# Nanobody variants against a Pseudoalteromonas DUF2753 protein

A lone tryptophan sits among aliphatic, polar and acidic side chains in a largely helical site on the target, a DUF2753 domain-containing protein from an unclassified Pseudoalteromonas. All structures and binding outcomes here were predicted by computer rather than measured.

Target sequence: MISSQKQTHPDLLYLEHALSPWQSNIMQGNYAFEQGALLEARDKYLLAKTLADHLLEQFLYAQINNNVIHAIEHCIPALVVASHNLADTYIAMQQPENACKWLCEVHLTLSSLIKHPHYDIQKVSKHHYIKTSSELVSFARRYPSFPELIEQVNFCLSSNTPSNKQLH

Starting nanobody: QVQLVESGGGLVQPGGSLRLSCAASGSFVIILPMGWYRQAPGEQRESVASMDIFGIAKYADSVKGRFTISRDNAKNTVALQMNSLKPEDTAVYYCHANVSERNRNGDYWGQGTQVTVSS

In silico complex, binder last:
Amino acid sequence: MISSQKQTHPDLLYLEHALSPWQSNIMQGNYAFEQGALLEARDKYLLAKTLADHLLEQFLYAQINNNVIHAIEHCIPALVVASHNLADTYIAMQQPENACKWLCEVHLTLSSLIKHPHYDIQKVSKHHYIKTSSELVSFARRYPSFPELIEQVNFCLSSNTPSNKQLH
Amino acid sequence: QVQLVESGGGLVQPGGSLRLSCAASGSFVIILPMGWYRQAPGEQRESVASMDIFGIAKYADSVKGRFTISRDNAKNTVALQMNSLKPEDTAVYYCHANVSERNRNGDYWGQGTQVTVSS
């Protein structure tokens, strides 16, 4: 469809309004984390992650245009940041199983997105895929006496990549 | 690793205009509030103007009505249109971005650009 340039204004306004709660939740989560209020931090980061996840899903199914691409370029790092902050919170709560779950979930999302047909979406996805891979490796090295967690990390890292070397 | 690069400073006569621009490197970085601070020799750095990603601007009282901030979220850029410049506006102007990073809130600063209003 050769759409009017004015179709892009509602999408940009929607993204700007939708990301305000994301920023608020992240900043409040960071403050709570610094104060040792880990339950509050967890709740704020989960809200941020859930928002970014829903926004990313909505834009991935929208008709591609420059505004949708820019929205995805913001939603991907928003999802990664919230997911990694959430995992750090679970680590601080001595719940590494929950941390592993969220590290794997965001990595698997990126694993599918690096195969996206649009170049700009592939590019941002590959950039953040490196970060989610590195985070999983660091997590596994932190818990060498937890073979179930190491196995989960290895499975996650190998799910969408050919012949990558497994962690031990 | 956010880098902020300012441009557009210089020398201008009182009553003149300048436009500052700032670009954040890395199109994959979330930079939510962006804005401008300034510092004259021997003074503390002060906020001049800021704009969030929603287009809501805040201005220092001393510049209201003379300065206008604008932001292009797609390019991660912010600009400051400075009109009716006064000698008191002489300062180094710094681009600023607020960034959230690993359970910590943080601030990023440009290298600064000199604005001189010669009287």
């Amino acid at each position: 469809m050769i759409s009017s340039q004015k179709q892009t204004h509602p999408d940009l306004l929607y993204l700007e309004h939708a990301l305000s709660p994301w920023q608020s939740n992240i900043m409040q989560g960071n403050y709570a984390f610094e104060q040792g209020a880990l339950l509050e931090a967890r709740d704020k980061y989960l809200l941020a992650k859930t928002l970014a996840d829903h926004l990313l899903e909505q834009f991935l199914y929208a008709q591609i245009n420059n505004n949708v691409i820019h929205a995805i370029e913001h939603c991907i790092p928003a999802l990664v940041v919230a997911s990694h902050n959430l995992a750090d919170t679970y680590i601080a709560m001595q719940q590494p199983e929950n941390a592993c779950k969220w590290l794997c979930e965001v990595h698997l999302t990126l694993s599918s997105l690096i195969k996206h047909p649009h170049y700009d979406i592939q590019k941002v996805s590959k950039h953040h895929y490196i970060k989610t891979s590195s985070e999983l490796v660091s997590f596994a090295r932190r818990y060498p006496s937890f073979p179930e967690l190491i196995e989960q990390v290895n499975f996650c890292l190998s799910s969408n990549t050919p012949s990558n070397k497994q962690l031990h | 690793q956010v880098q902020l690069v300012e441009s557009g400073g210089g020398l201008v006569q009182p009553g003149g205009s300048l436009r500052l621009s700032c670009a954040a490197s890395g199109s994959f970085v979330i930079i939510l509030p962006m804005g401008w601070y300034r510092q004259a020799p021997g003074e503390q750095r002060e906020s001049v103007a800021s704009m969030d990603i929603f287009g809501i601007a805040k201005y220092a009282d001393s510049v209201k009505g003379r300065f206008t901030i604008s932001r292009d979220n797609a390019k991660n850029t912010v600009a400051l249109q400075m009109n009716s410049l006064k000698p008191e506006d002489t300062a180094v102007y710094y681009c600023h971005a607020n960034v959230s990073e690993r359970n910590r809130n943080g601030d990023y600063w440009g290298q600064g650009t000199q604005v001189t209003v010669s009287s």

Numbering runs sequentially along each chain and follows no antibody scheme.

## 1. R104T

Computed binding went down with R104T in CDR3, so the starting design remained the current lead. Arg104 had hydrogen-bonded to target Asn30 through its backbone, whereas the variant could not be placed reliably. Threonine has the same backbone atoms, so that bond alone does not explain the loss.

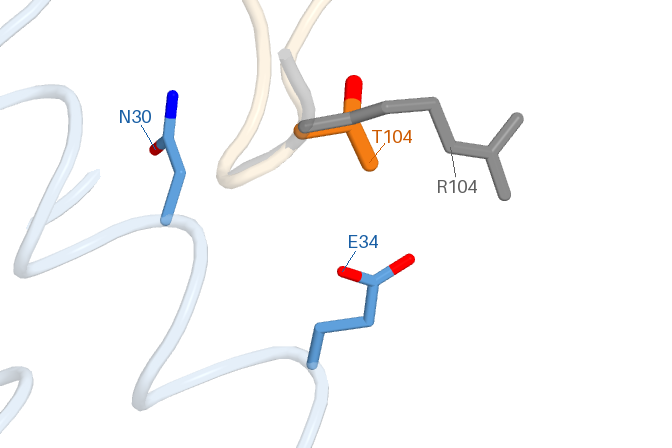
R104T, with the old side chain in gray, the new one in orange, and target Asn30 and Glu34 in blue. In every panel, a dashed line is a polar contact in that particular model; only those that persist from model to model count as bonds in the text.

## 2. S100L

The CDR3 swap S100L raised computed binding and was carried forward. Serine's hydrogen bond to target Asn30 gave way to leucine packing against target Trp22 and Ile26, while binder Val29 and Ile30 gained contact with target Val81. The added nonpolar contact probably outweighed the lost bond.

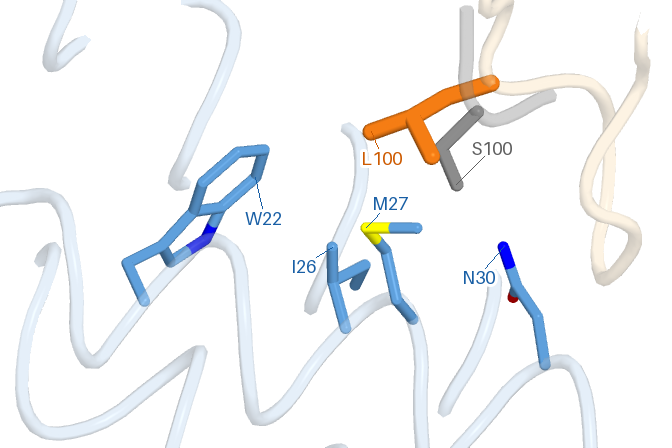
S100L beside target Trp22, Ile26, Met27 and Asn30.

## 3. R102S + N103G

With R102S + N103G in CDR3, computed binding fell steeply. Arg102 had formed salt bridges with target Asp88 and Glu135. Asn103 had rested against target Phe33, Asn85 and Asp88, hydrogen-bonding to Tyr45 and the Asn85 backbone. The variant had no dependable pose, and this step could not apportion the loss between the swaps.

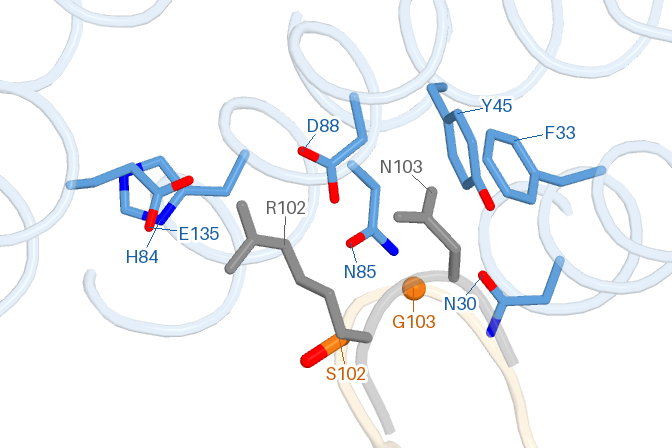
R102S + N103G laid onto the earlier pose, near target Phe33, Tyr45, Asn85, Asp88 and Glu135.

## 4. N103G

N103G alone sent computed binding far down. Glycine has no side chain to reach target Tyr45 or cover Phe33, and no convincing complex emerged. Losing Asn103 was therefore enough to disrupt the modelled interface, even with binder Arg102 present.

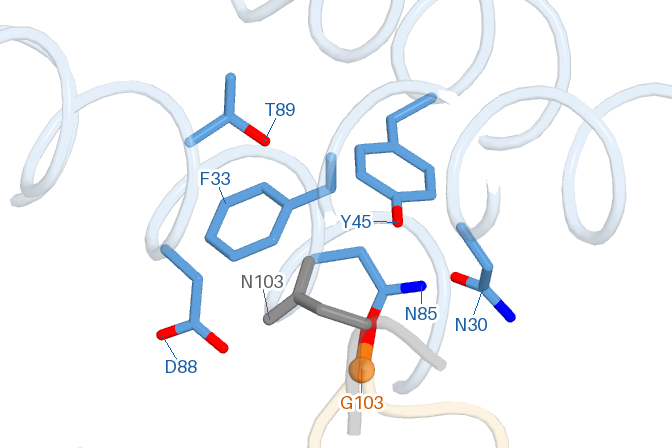
N103G among target Phe33, Tyr45, Asn85 and Asp88.

## 5. D52N

Computed binding rose sharply with D52N in CDR2, and this variant became the current lead. Asp52 had held a negative charge close to target Glu16, whereas asparagine hydrogen-bonded to it. The swap likely turned repulsion into attraction with almost no change in size.

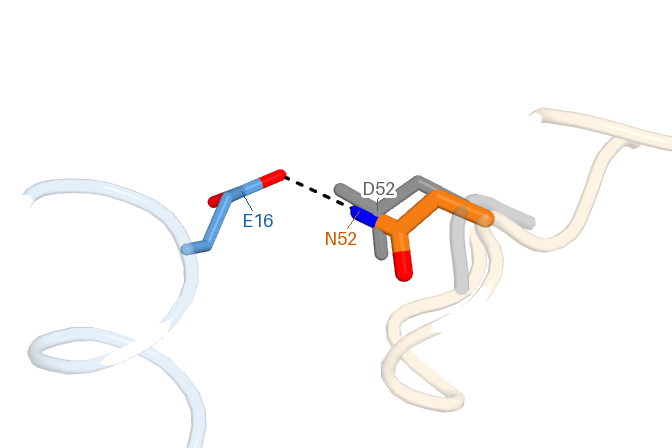
D52N next to target Glu16.

## 6. N103A

N103A in CDR3 brought a large drop in computed binding. Asparagine's bonds to target Tyr45 and the Asn85 backbone were no longer possible, and the binder's placement became uncertain. A methyl group apparently could not stand in for the amide.

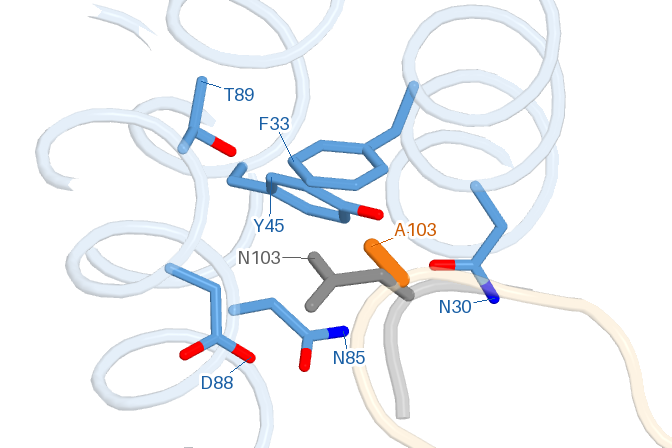
N103A with target Phe33, Tyr45, Asn85 and Asp88.

## 7. N105G

After the CDR3 swap N105G, computed binding plunged. Asn105 had lain against target Met27 and Asn30, hydrogen-bonding to the Met27 backbone and to Asn30. The variant lacked a reliable pose, perhaps because glycine both removed these contacts and loosened the loop.

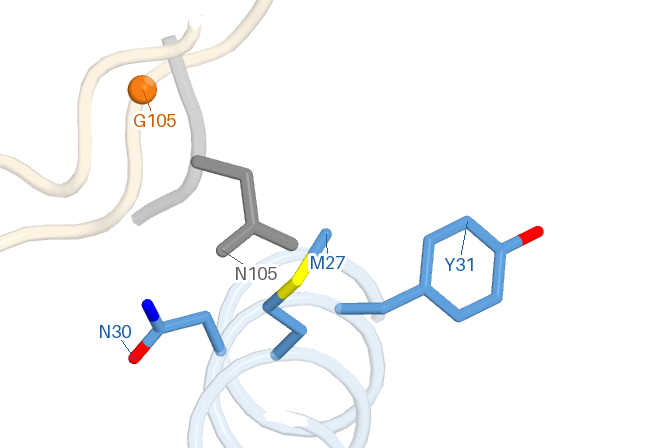
N105G overlaid on the earlier pose, with target Met27, Asn30 and Tyr31.

## 8. L32Y

L32Y in CDR1 lowered computed binding. Leucine had packed against target Gln23, which tyrosine only grazed, and a new contact between binder Ile56 and target Thr8 did not compensate. The branched aliphatic chain seemed to fit this spot better than a long, flat ring.

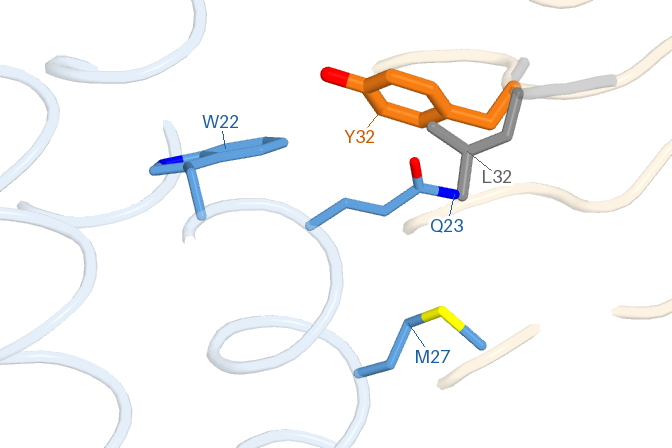
L32Y near target Trp22, Gln23 and Met27.

## 9. R102S

On its own, R102S took computed binding down a long way. The salt bridges from CDR3 to target Asp88 and Glu135 disappeared, leaving serine in faint contact with target Asn85. This acidic pair appears to call for a long, positively charged partner.

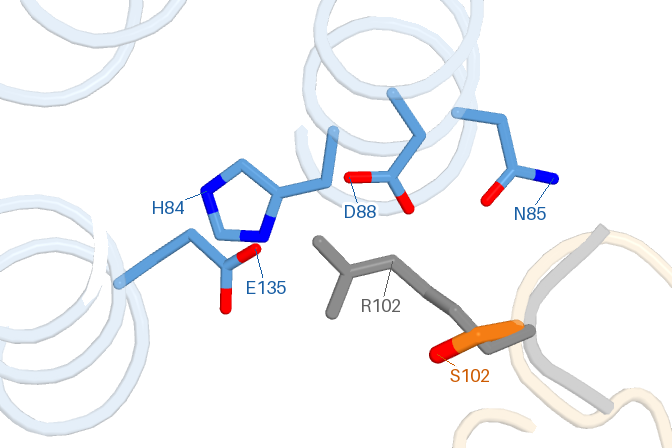
R102S with target His84, Asn85, Asp88 and Glu135.

## 10. N105S

Computed binding declined with N105S. Serine kept a hydrogen bond to target Asn30 but lost the packing and the bond to the target Met27 backbone, although binder Asn103 gained a backbone hydrogen bond to target Asn85. The retained polar contact may explain why serine cost less than glycine.

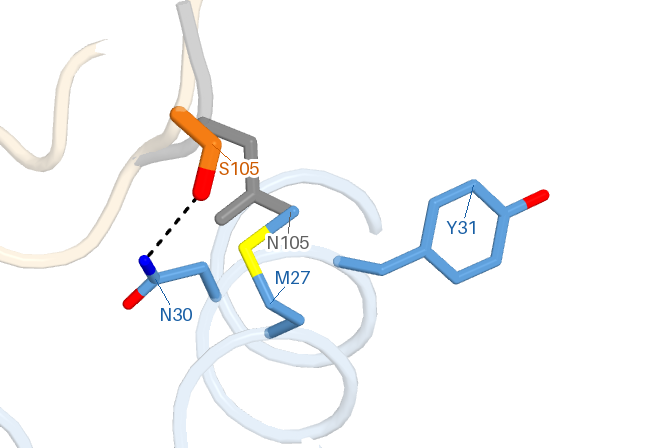
N105S beside target Met27, Asn30 and Tyr31.

## 11. I56F

The CDR2 swap I56F reduced computed binding. Isoleucine had contacted target Leu12, Leu13 and Glu16, and phenylalanine kept only Leu12 and Glu16. The pose also shifted, and binder Asn52 lost its hydrogen bond to target Glu16, suggesting that the ring was accommodated at a neighbour's expense.

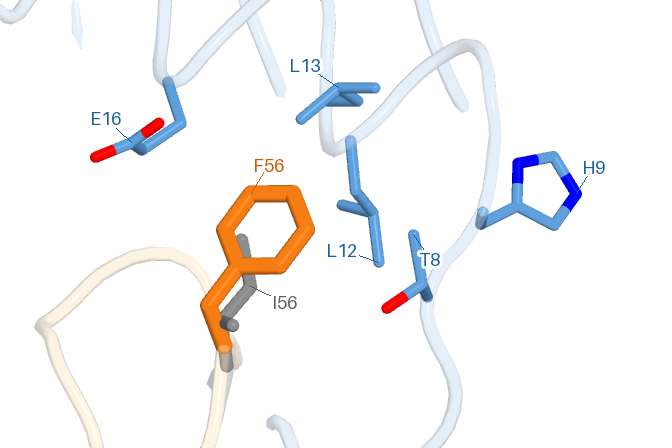
I56F with target Thr8, His9, Leu12, Leu13 and Glu16.

## 12. N105W

A steep fall in computed binding followed N105W. Where asparagine had bonded to target Met27 and Asn30, tryptophan gave no trustworthy arrangement. Its indole was probably too bulky for a position so close to the target helix.

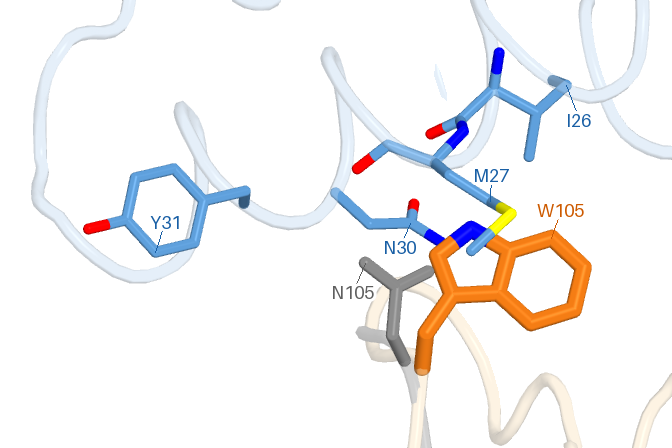
N105W placed on the earlier pose, near target Ile26, Met27, Asn30 and Tyr31.

## 13. N105Q

With N105Q, computed binding went down. Glutamine preserved the packing against target Met27 and Asn30 and the hydrogen bond to Asn30, but missed the Met27 backbone. New contacts from binder Ile56 to target Thr8 and from the binder Asn103 backbone to target Asn85 did not make up the difference. One extra methylene likely put the amide out of register.

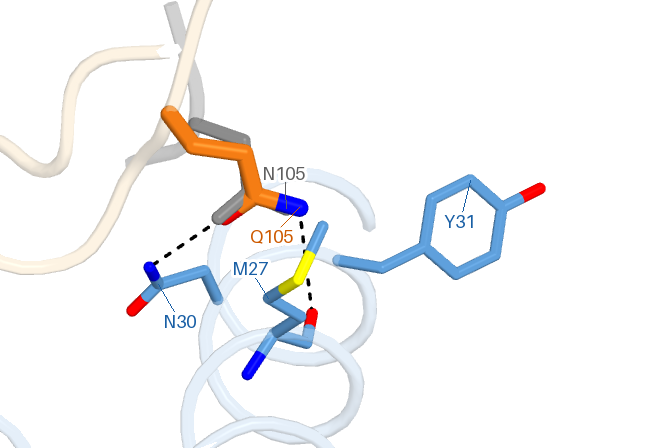
N105Q alongside target Met27, Asn30 and Tyr31.

## 14. N103Y

N103Y cut computed binding severely. Asparagine's network with target Phe33, Tyr45, Asn85 and Asp88 gave way to an unresolved pose. Since glycine and alanine had also fared badly, this position seems to need both the size and the hydrogen-bonding pattern of asparagine.

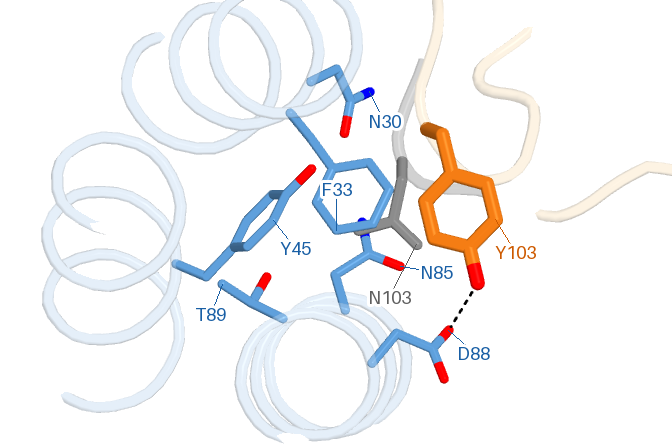
N103Y among target Phe33, Tyr45, Asn85 and Asp88.

## 15. L100W + R102H

Computed binding dropped heavily with L100W + R102H in CDR3. Leu100 had covered target Trp22 and Ile26, and Arg102 had bridged target Asp88 and Glu135, but the variant could not be positioned with confidence. Histidine, shorter and mostly neutral, may have failed to engage the acids, and tryptophan may have crowded its patch. Neither swap was tested alone.

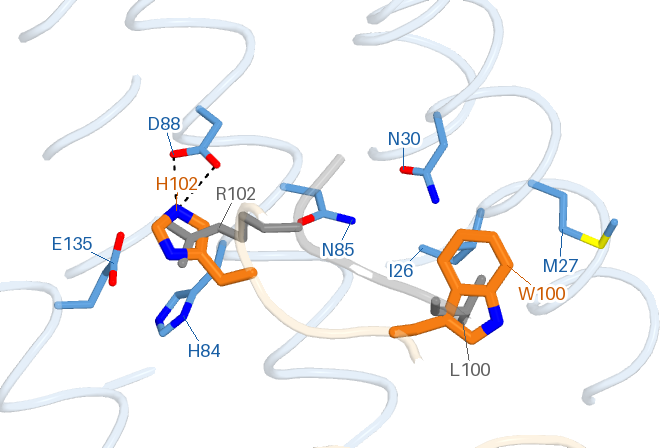
L100W + R102H with target Ile26, Met27, Asn30, Asp88 and Glu135.

## 16. I30W + N105Y

Pairing I30W in CDR1 with N105Y in CDR3 drove computed binding far down. Binder Ile30 had touched target Val81, and Asn105 had engaged target Met27 and Asn30. No credible pose remained. The earlier swaps at position 105 make tyrosine a plausible cause, but the share of I30W is unknown.

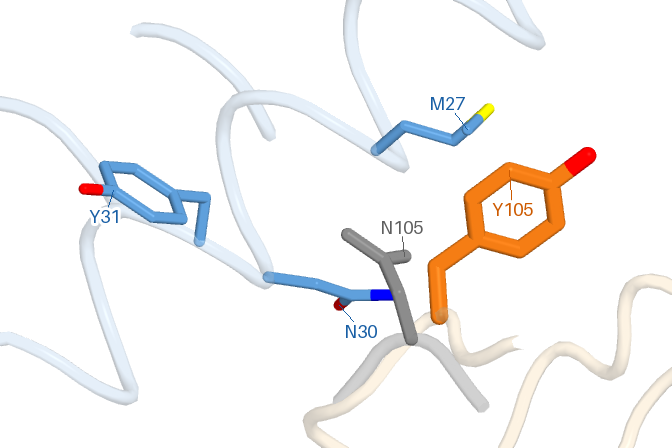
N105Y laid onto the earlier pose, beside target Met27, Asn30 and Tyr31.

## 17. I53M + N98K

Computed binding went up with I53M + N98K, and both swaps were kept. In CDR2, Met53 only brushed target His74, as isoleucine had. In CDR3, neither Asn98 nor Lys98 made steady contact with the target. The contacts do not explain the gain, and neither swap can be credited separately.

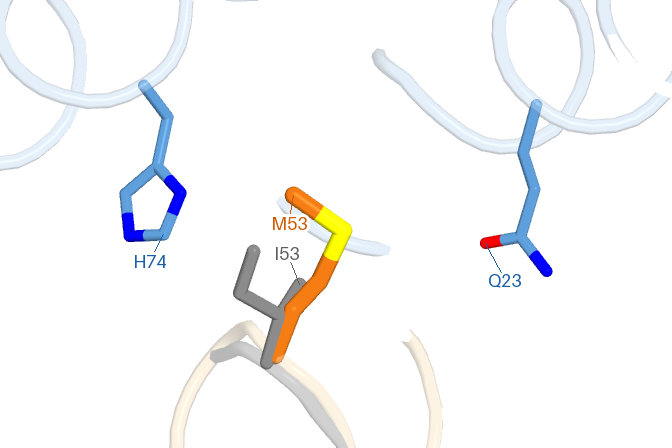
I53M near target Gln23 and His74.

## The final design and what this target wants

The best design carried D52N + I53M + N98K + S100L. Its computed binding stood far above that of the start, and its interface was predicted with confidence.

Final nanobody: QVQLVESGGGLVQPGGSLRLSCAASGSFVIILPMGWYRQAPGEQRESVASMNMFGIAKYADSVKGRFTISRDNAKNTVALQMNSLKPEDTAVYYCHAKVLERNRNGDYWGQGTQVTVSS

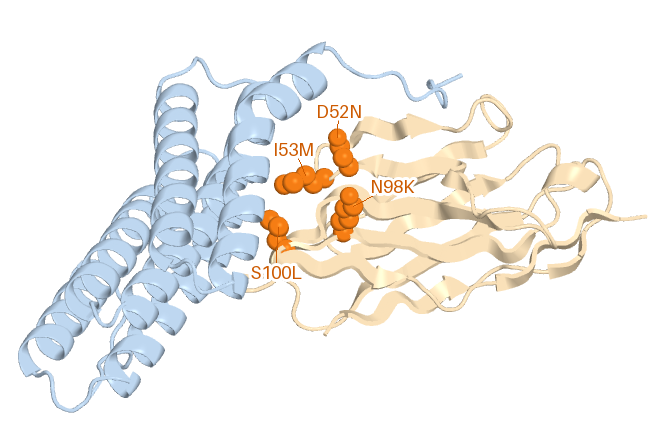
The whole final complex, with the target in pale blue, the binder in pale orange, and side chains that differ from the start as orange spheres.

The predictions favor a closely fitted polar CDR3. Binder Arg102 supplies a long cation for target Asp88 and Glu135. Asparagine is preferred at 103, for target Tyr45 and the Asn85 backbone, and at 105, for target Asn30 and the Met27 backbone. Arginine is favored over threonine at 104, where it formed a salt bridge with target Glu34 in the final model.

Around this core, the predictions favor aliphatic packing: binder Leu100 on target Trp22 and Ile26, Leu32 on target Gln23, and Ile56 on target Leu12 and Leu13. Binder Val29, Ile30 and Phe54 add further packing, though none was varied alone. Opposite target Glu16, position 52 is best served by a neutral hydrogen-bond donor such as asparagine.

They disfavor a negative charge beside target Glu16, loss of the arginine at binder position 102, shrinking or enlarging Asn103 or Asn105, and the aromatic replacements tried at binder positions 32 and 56.